User: The target is an acetyltransferase from Vibrio, possibly a single domain of it.

Its sequence: MTNFKHDEDQGRYQVEVAPNQWAHLDYSAQGEVLAITHTFVPDELRGQGCGKVLMETVLKDMEASGKKVKPICSYAVVYLQRQTQWQHLLAN

The starting nanobody, numbered sequentially along its chain: QLQLVESGGGLVQPGGSLRLSCEASGFTISRADSGWYRQAPGKQRELVAFIIRVGIKFYADSVKGRFTISRDNAKNTVYLQMNSLRPEDTAIYYCATNRSPSEDDPSYERYWGKGTPVTVSS

In silico complex, binder last:
């Protein structure tokens, strides 16, 4: 189980992508559509698959919450283009 | 020494136009996602427009059809062309840039400019 925190007021997920190492994802909400505007992983974790841990954790929670997703930032766009298992969450 | 410097704000009448500029120094703007946000007094900062590394553009519904974001890689600058301005567009406009090693990686940093004020009134 991947530890995460979801701050709906600020539109932020924080995910423990490695022991004591936290990444975060920011979104802007318009009703049931969550627009992913920023994904952050500490630079020292580069190249370790932490971006995938972040996205898989967040997308799973967004799906469970009945939300649709709009990728805005470059990483989210590329991720959702490649990961066809999540494309059912795309808005429109 | 990373800096984002906004310019082009000012006072304009409803229906008028302004062009905001965001010049980056200390990094290459074409290798980053960049966007414009705005904050009116007493309100939360909101996304206005965004242009990602590969050039795809996004707009808030409130500005679609009136605002255009663009990037000039030779000048290391991101622009926001604002047409058909309305009083509700009055805000401080901020440039933001998300830095990452590549489009296959999440950002490791986000930078904000100091903002450029835009006032739309008679």
């Amino acid at each position: 189980m991947t530890n995460f925190k979801h701050d709906e007021d600020q539109g932020r997920y924080q995910v423990e992508v490695a022991p004591n190492q936290w990444a975060h994802l920011d979104y802007s909400a318009q009703g049931e559509v969550l627009a992913i505007t920023h994904t952050f992983v500490p630079d020292e974790l580069r190249g370790q698959g932490c971006g995938k841990v972040l996205m898989e954790t967040v997308l799973k929670d967004m799906e469970a919450s009945g939300k649709k997703v709009k990728p805005i930032c470059s990483y989210a766009v590329v991720y959702l283009q490649r990961q066809t298992q999540w494309q059912h969450l795309l808005a429109n | 020494q990373l800096q984002l410097v906004e310019s082009g704000g000012g006072l304009v009448q409803p229906g008028g136009s302004l062009r905001l500029s965001c010049e980056a120094s200390g990094f290459t703007i074409s290798r980053a996602d960049s966007g414009w946000y705005r904050q009116a007094p007493g309100k939360q900062r909101e996304l206005v427009a965004f242009i990602i590394r590969v050039g795809i553009k996004f707009y808030a519904d409130s500005v679609k059809g009136r605002f255009t974001i663009s990037r000039d890689n030779a000048k290391n600058t991101v622009y926001l062309q604002m047409n058909s301005l309305r009083p509700e567009d009055t805000a401080i406009y901020y440039c933001a840039t998300n830095r990452s090693p590549s489009e296959d990686d999440p950002s490791y940093e986000r930078y904000w400019g100091k903002g450029t004020p835009v006032t739309v009134s008679s």

Where does it sit on the target?

Model: It lies across target strand residues T37 to F40 and reaches I72, C73 and the helix from S74 to R82. The binder's CDR2 covers I72 and C73, CDR1 meets S74, and CDR3 spans strand and helix. All structures and binding effects here are computed from models, not measured. Each mutant builds on the best so far, the working design.

User: How does binding shift, if at all, with E103L?

Model: It is predicted to shift downward, so the start remains the working design. In CDR3, glutamate and leucine both rest against target V78, and nearby binder residues even gain hydrogen bonds. The contacts don't explain the decline.

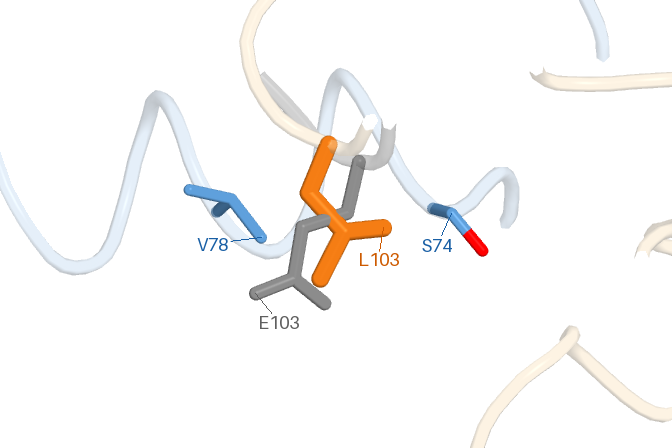
E103L beside target S74 and V78, with the old side chain gray, the new one orange and target residues blue. These views use one predicted model apiece and draw its polar contacts as dashes; a bond that most other predictions lack is treated as absent in the text.

User: Does F58W/E109I improve binding?

Model: No, predicted binding is worse. F58 in CDR2 lies against target K70 and I72, while E109 in CDR3 only grazes target F40. The mutant cannot be placed reliably, so its contacts and each edit's share are unknown.

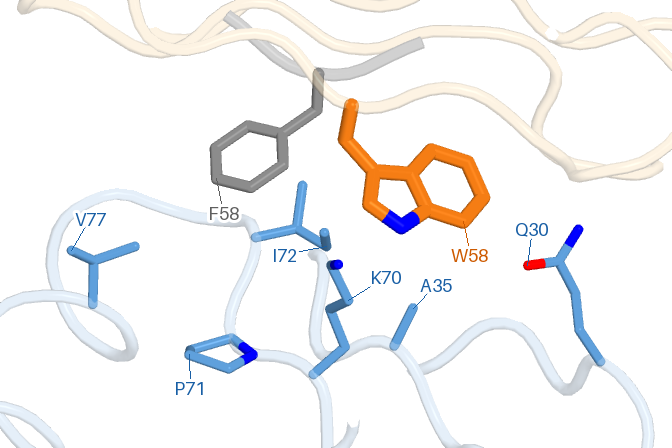
F58W among target Q30, A35, K70 and I72.

User: Is P101E likely to make the binder stickier?

Model: Yes, it is predicted to be stickier, and it becomes the working design. The CDR3 proline hardly reaches target R46, whereas glutamate lies against it and forms a salt bridge. That charge pairing plausibly helps, as may new contacts from binder Y108 to target R46 and binder R110 to target H38.

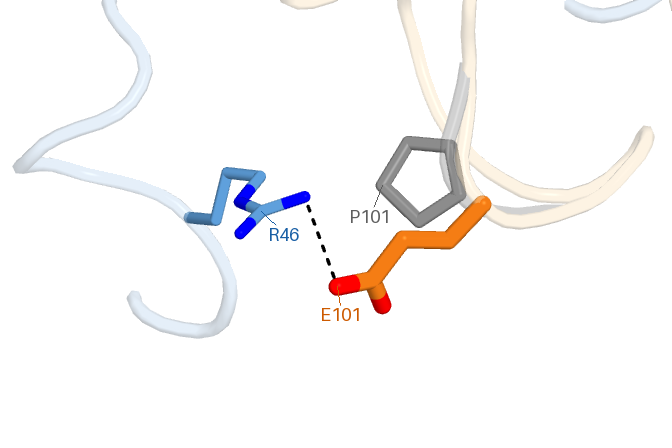
P101E beside target R46.

User: Is N98S/S107Y worth pursuing?

Model: No, it is expected to bind worse. In CDR3, serine 98 keeps asparagine's hydrogen bond to target H38 but loses its packing. Tyrosine 107 retains backbone bonds to target T39 and V41, trading a hydrogen bond to H38 for packing against H38, T39 and C73. Binder R110 also loses its bond to that histidine, so weakened polar contact may be the cost.

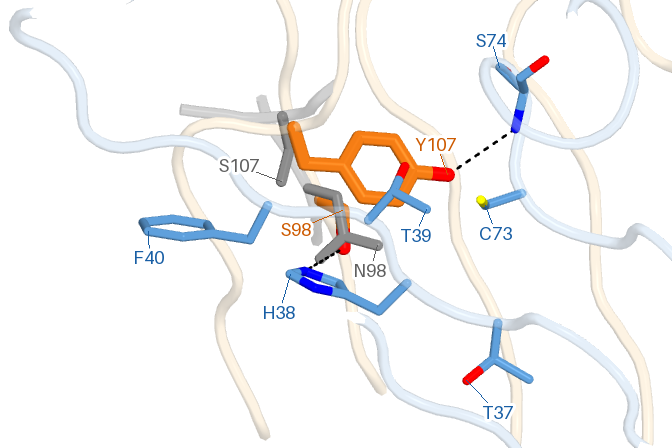
N98S/S107Y near target H38, T39 and C73.

User: Does D104A/S107Y give better affinity than the working design?

Model: No, far poorer predicted affinity. Alanine removes the salt bridge between CDR3's D104 and target R82. Tyrosine 107 again leans on target H38 and C73 and bonds to the S74 backbone, but serine's bonds to H38 and V41 disappear. The salt bridge may matter considerably, though neither edit is isolated.

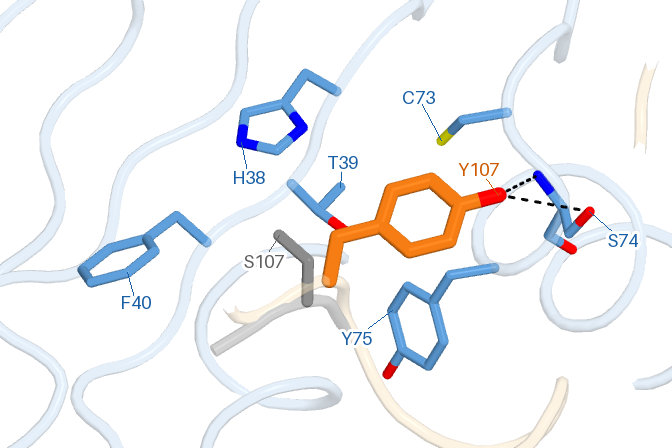
S107Y near target H38, T39, C73 and S74.

User: Which way does binding move with F58D?

Model: Downward, in the prediction. The binder's phenylalanine covers target Q30, A35 and I72. Aspartate keeps I72 and gains a salt bridge to target K70, but leaves the other two. A charge pair apparently cannot replace a broad ring on this partly nonpolar patch.

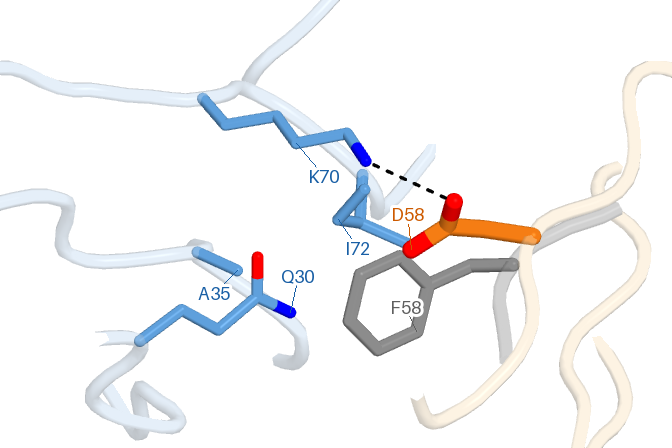
F58D among target Q30, A35, K70 and I72.

User: Does I52V/S107R improve binding?

Model: No, it makes predicted binding far worse. Beforehand, I52 in CDR2 touches target C73, and binder S107 hydrogen-bonds to target H38, T39 and V41. Arginine may be too bulky there, but with two edits and no trustworthy structure, that is conjecture.

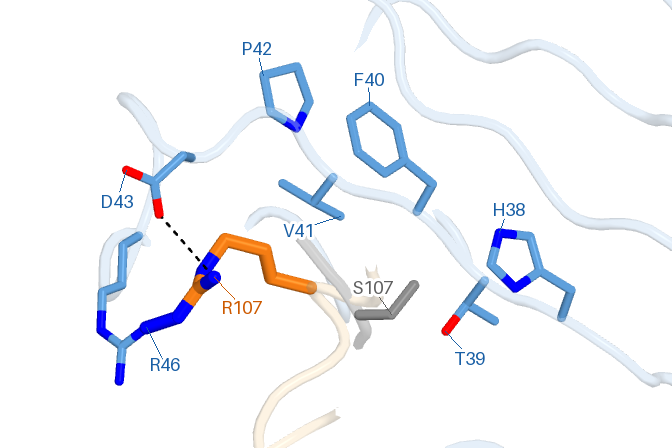
S107R beside target H38 through D43 and R46.

User: Is N98I/E101R/Y108G likely to be stickier?

Model: No, modelled binding is about unchanged, so the working design stays. Isoleucine 98 touches target H38 without asparagine's hydrogen bond. Arginine 101 switches the salt bridge from target R46 to D43, while sitting near R46's like charge. Glycine 108 gives up tyrosine's packing against both but makes a backbone bond to H38. These CDR3 gains and losses may cancel.

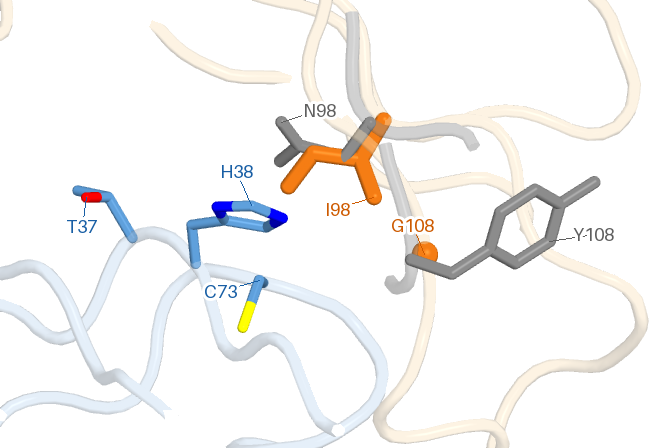
N98I/Y108G near target T37, H38 and C73, with the old binder laid onto the new pose.

User: Is I56L/Y108G worth pursuing?

Model: Yes, it is predicted to bind better, and both edits carry forward. Neither residue at CDR2 position 56 holds a steady contact. Glycine 108 sheds tyrosine's contacts with target D43 and R46, and binder E101 loses its salt bridge. However, binder Y37 and N98 gain hydrogen bonds to target T37, and binder P106 gains one to R46. Glycine may let the loop settle differently, though the credit cannot be divided.

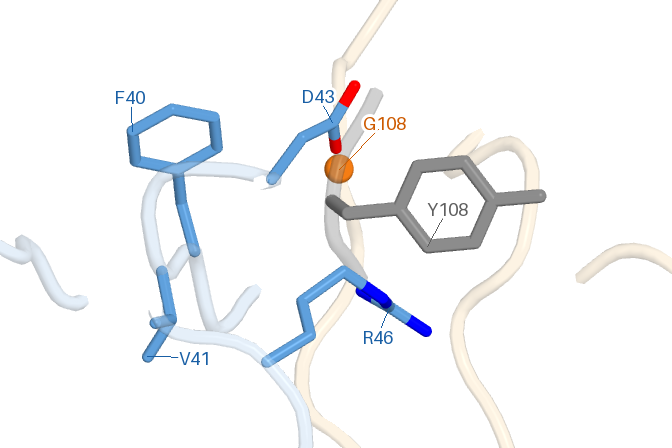
Y108G near target F40, V41, D43 and R46.

User: Does D104L/S107L/G108M give better affinity?

Model: No, computed affinity is far poorer. These greasy CDR3 side chains cannot reproduce aspartate's salt bridge to target R82 or serine's hydrogen bond to target H38, and methionine adds bulk where glycine had none. Those are plausible causes only, since the mutant's placement is uncertain.

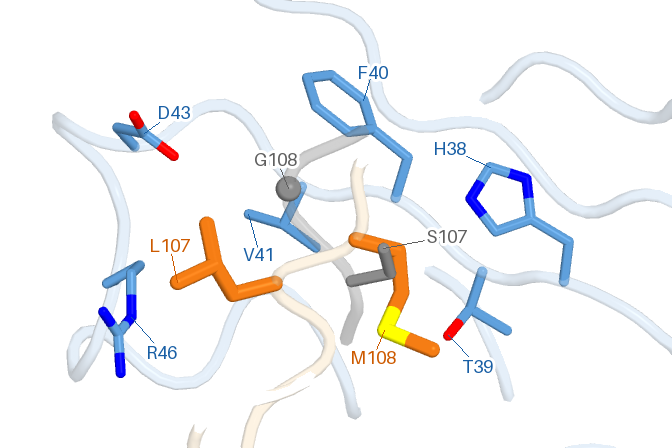
S107L/G108M near target H38, T39, F40 and V41.

User: How does binding shift with I52N/K57L/E109R?

Model: It is predicted to shift upward, and all three edits join the working design. Asparagine 52 replaces isoleucine's contact with target C73 by a hydrogen bond to the target I72 backbone, while binder D33 picks up C73. Position 57 in CDR2 still has no lasting contact, and 109 still just brushes target H38 and F40. The new bond is the likeliest contributor, though this mutant alone cannot establish that.

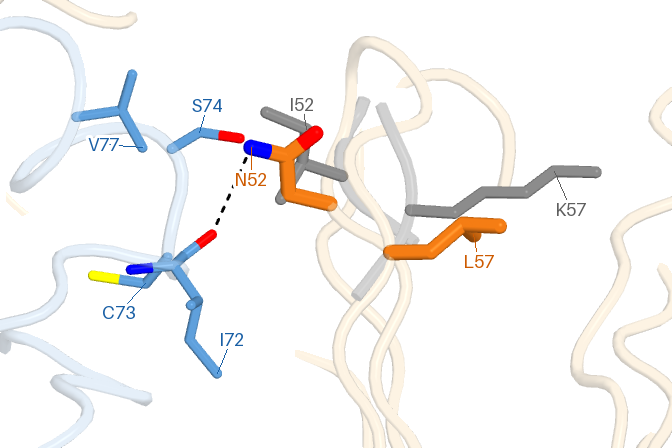
I52N/K57L with target I72, C73, S74 and V77.

User: Does E103P improve binding?

Model: No, it is predicted to be roughly neutral and is not kept. Proline meets target V78 as glutamate does, and binder Q44 gains a hydrogen bond to target Q10. The charge at 103 seems dispensable here, leaving leucine's earlier decline unexplained.

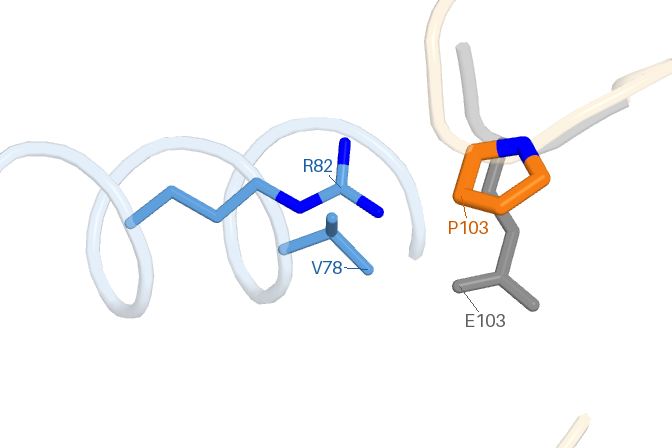
E103P beside target V78 and R82.

User: Is F50N/Y59S/P106Y likely to make the binder stickier?

Model: No, it is expected to be far less sticky. In CDR3, P106 nestles among target T39, F40, V41, G51 and Y75, whereas tyrosine reaches only Y75. In CDR2, asparagine 50 keeps target I72 but loses phenylalanine's hold on T37 and C73, and serine 59 drops a faint contact with target Q30. Binder N52's hydrogen bond also goes. Disturbing two patches together probably explains the large drop.

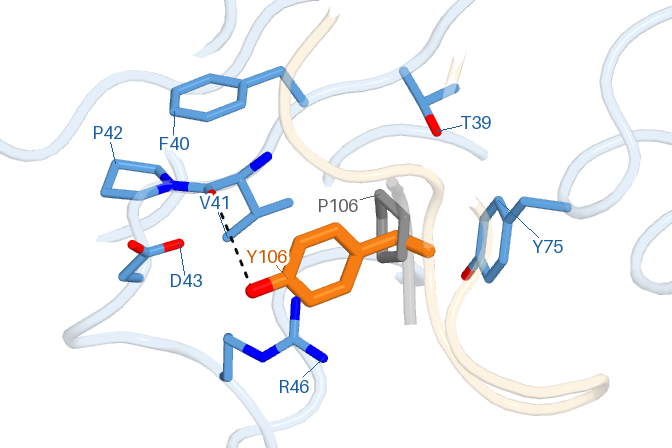
P106Y among target T39, F40, V41, R46 and Y75.

User: Is L56I/R99E/E103P worth pursuing?

Model: No, it binds worse in the model. Binder L56 by now touches target I72, and isoleucine moves that contact to V77. CDR3 position 99 has no stable partner either way, and 103 stays against target V78. Since E103P alone is about neutral, suspicion falls on the altered branching at 56 or the charge reversal at 99.

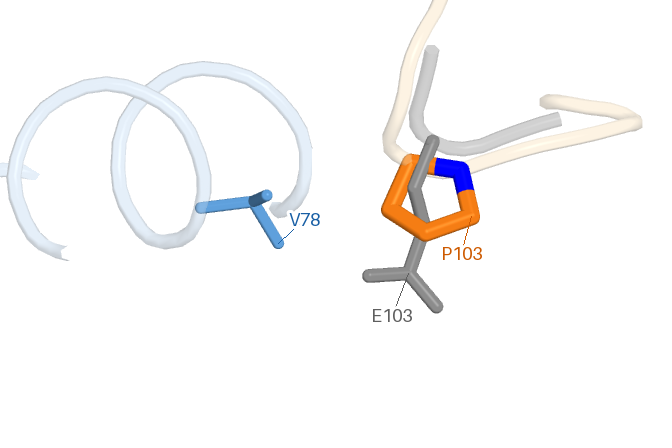
E103P beside target V78.

User: Does the reversion N52I give better affinity than the working design?

Model: No, far poorer predicted affinity. Isoleucine returns to target C73, but its side chain cannot hydrogen-bond to the I72 backbone. Binder D33, L47 and F50 also lose contacts with target C73, S28 and T37, respectively. This single edit isolates asparagine's importance, and suggests that its bond helps seat the surrounding surface.

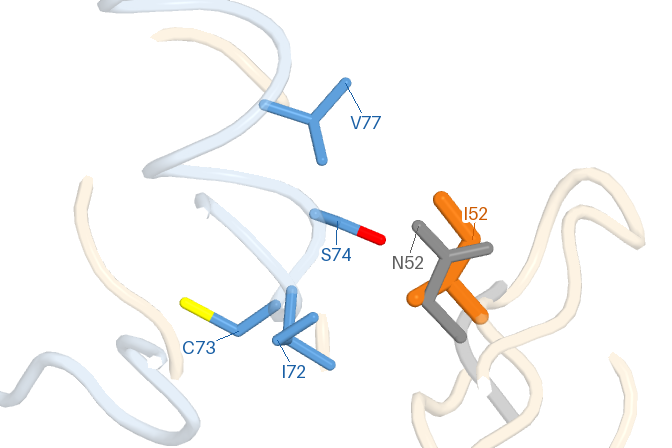
N52I near target I72, C73, S74 and V77.

User: Does binding shift with Y59N/R109K?

Model: No appreciable shift is predicted, so neither edit is kept. Asparagine 59 loses tyrosine's glancing touch on target Q30, and lysine 109, like arginine, skims target H38 and F40. Both positions appear peripheral.

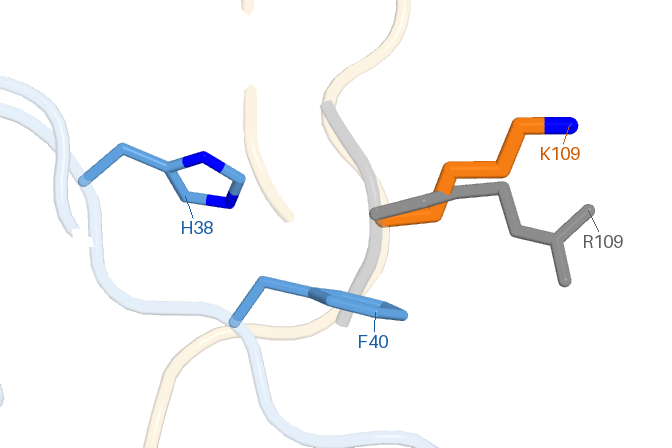
R109K beside target H38 and F40.

User: Does Y59K/P106R improve binding?

Model: No, computed binding is worse. Position 59 stays marginally in touch with target Q30, but arginine 106 keeps none of proline's contacts. Binder D104 loses its salt bridge to target R82, and binder S107 its backbone pairing with target T39. A long, charged residue at 106 probably unseats the loop, although that edit is not isolated.

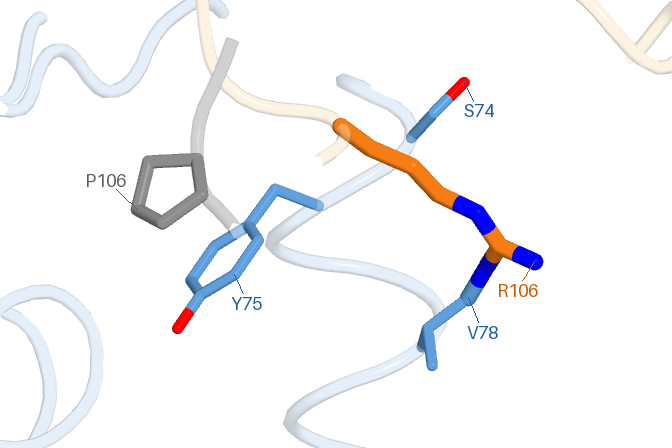
P106R near target S74, Y75 and V78, with the old binder laid onto the new pose.

User: Is E103P/R109K likely to be stickier?

Model: No, predicted binding is about the same, and the working design stands. Proline preserves the contact with target V78, and lysine preserves the positive charge at the fringe of target H38 and F40. A new bond from binder R110 to the target T37 backbone brings no evident benefit.

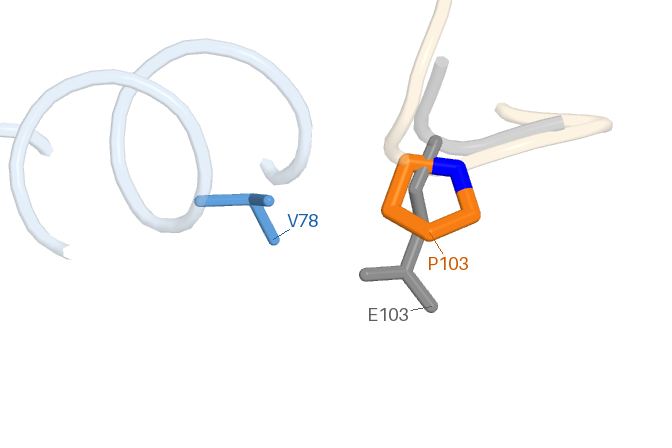
E103P next to target V78.

User: Is F58M/N98L/P106E worth pursuing?

Model: No, it is predicted to bind worse. Methionine 58 keeps target A35 and I72 but exchanges Q30 and K70 for S28. Leucine 98 touches target H38 as asparagine does. Glutamate 106 hydrogen-bonds to the target backbone at V41, G47 and G51, yet loses proline's contacts with T39, F40 and R46. Partly burying a charge may cost more than those bonds repay, but the other edits could contribute.

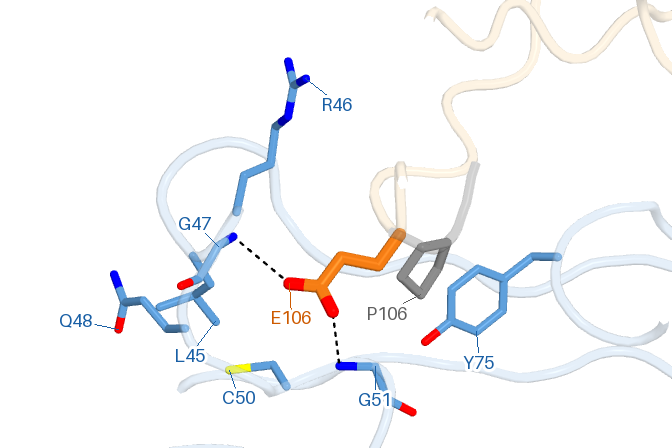
P106E among target R46, G47, G51 and Y75.

User: Which design is best overall?

Model: The one carrying I52N/I56L/K57L/P101E/Y108G/E109R. It is predicted to bind far better than the start, with moderate confidence in its modelled interface.

Its sequence: QLQLVESGGGLVQPGGSLRLSCEASGFTISRADSGWYRQAPGKQRELVAFINRVGLLFYADSVKGRFTISRDNAKNTVYLQMNSLRPEDTAIYYCATNRSESEDDPSGRRYWGKGTPVTVSS

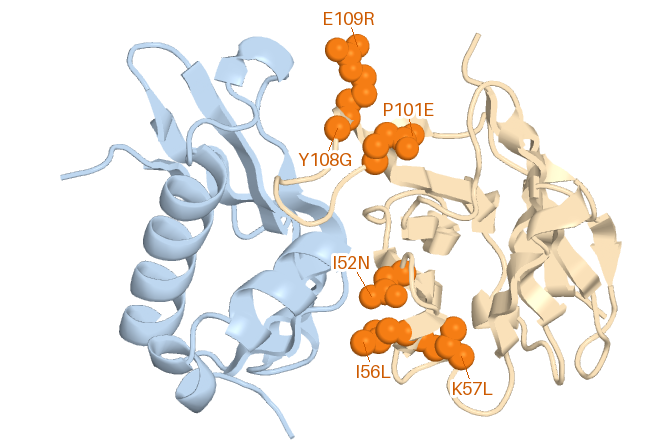
The whole final complex, with the target pale blue, the binder pale orange and side chains that differ from the start as orange spheres.

User: What does this target want from a binder?

Model: In CDR2, the predictions most clearly favor asparagine at 52, bonded to the target I72 backbone. Around it they favor nonpolar cover for I72, from binder F50, L56 and F58. Aspartate at 58 is a poor trade even with a salt bridge.

In CDR3, they favor an acid at 104 facing target R82, compact proline at 106 between target T39 to V41 and Y75, and small serine at 107 pairing with the T39 backbone. Glycine at 108 suits this arrangement. All of these preferences come from combined edits, so they are less certain. Glutamate at 101 helps when introduced, although its salt bridge does not persist.

Binder positions 59, 103 and 109 tolerate some substitutions without predicted gain. The predictions argue against bulky or charged replacements at 106 and 107, removing the acid at 104, and giving up the hydrogen bond at 52.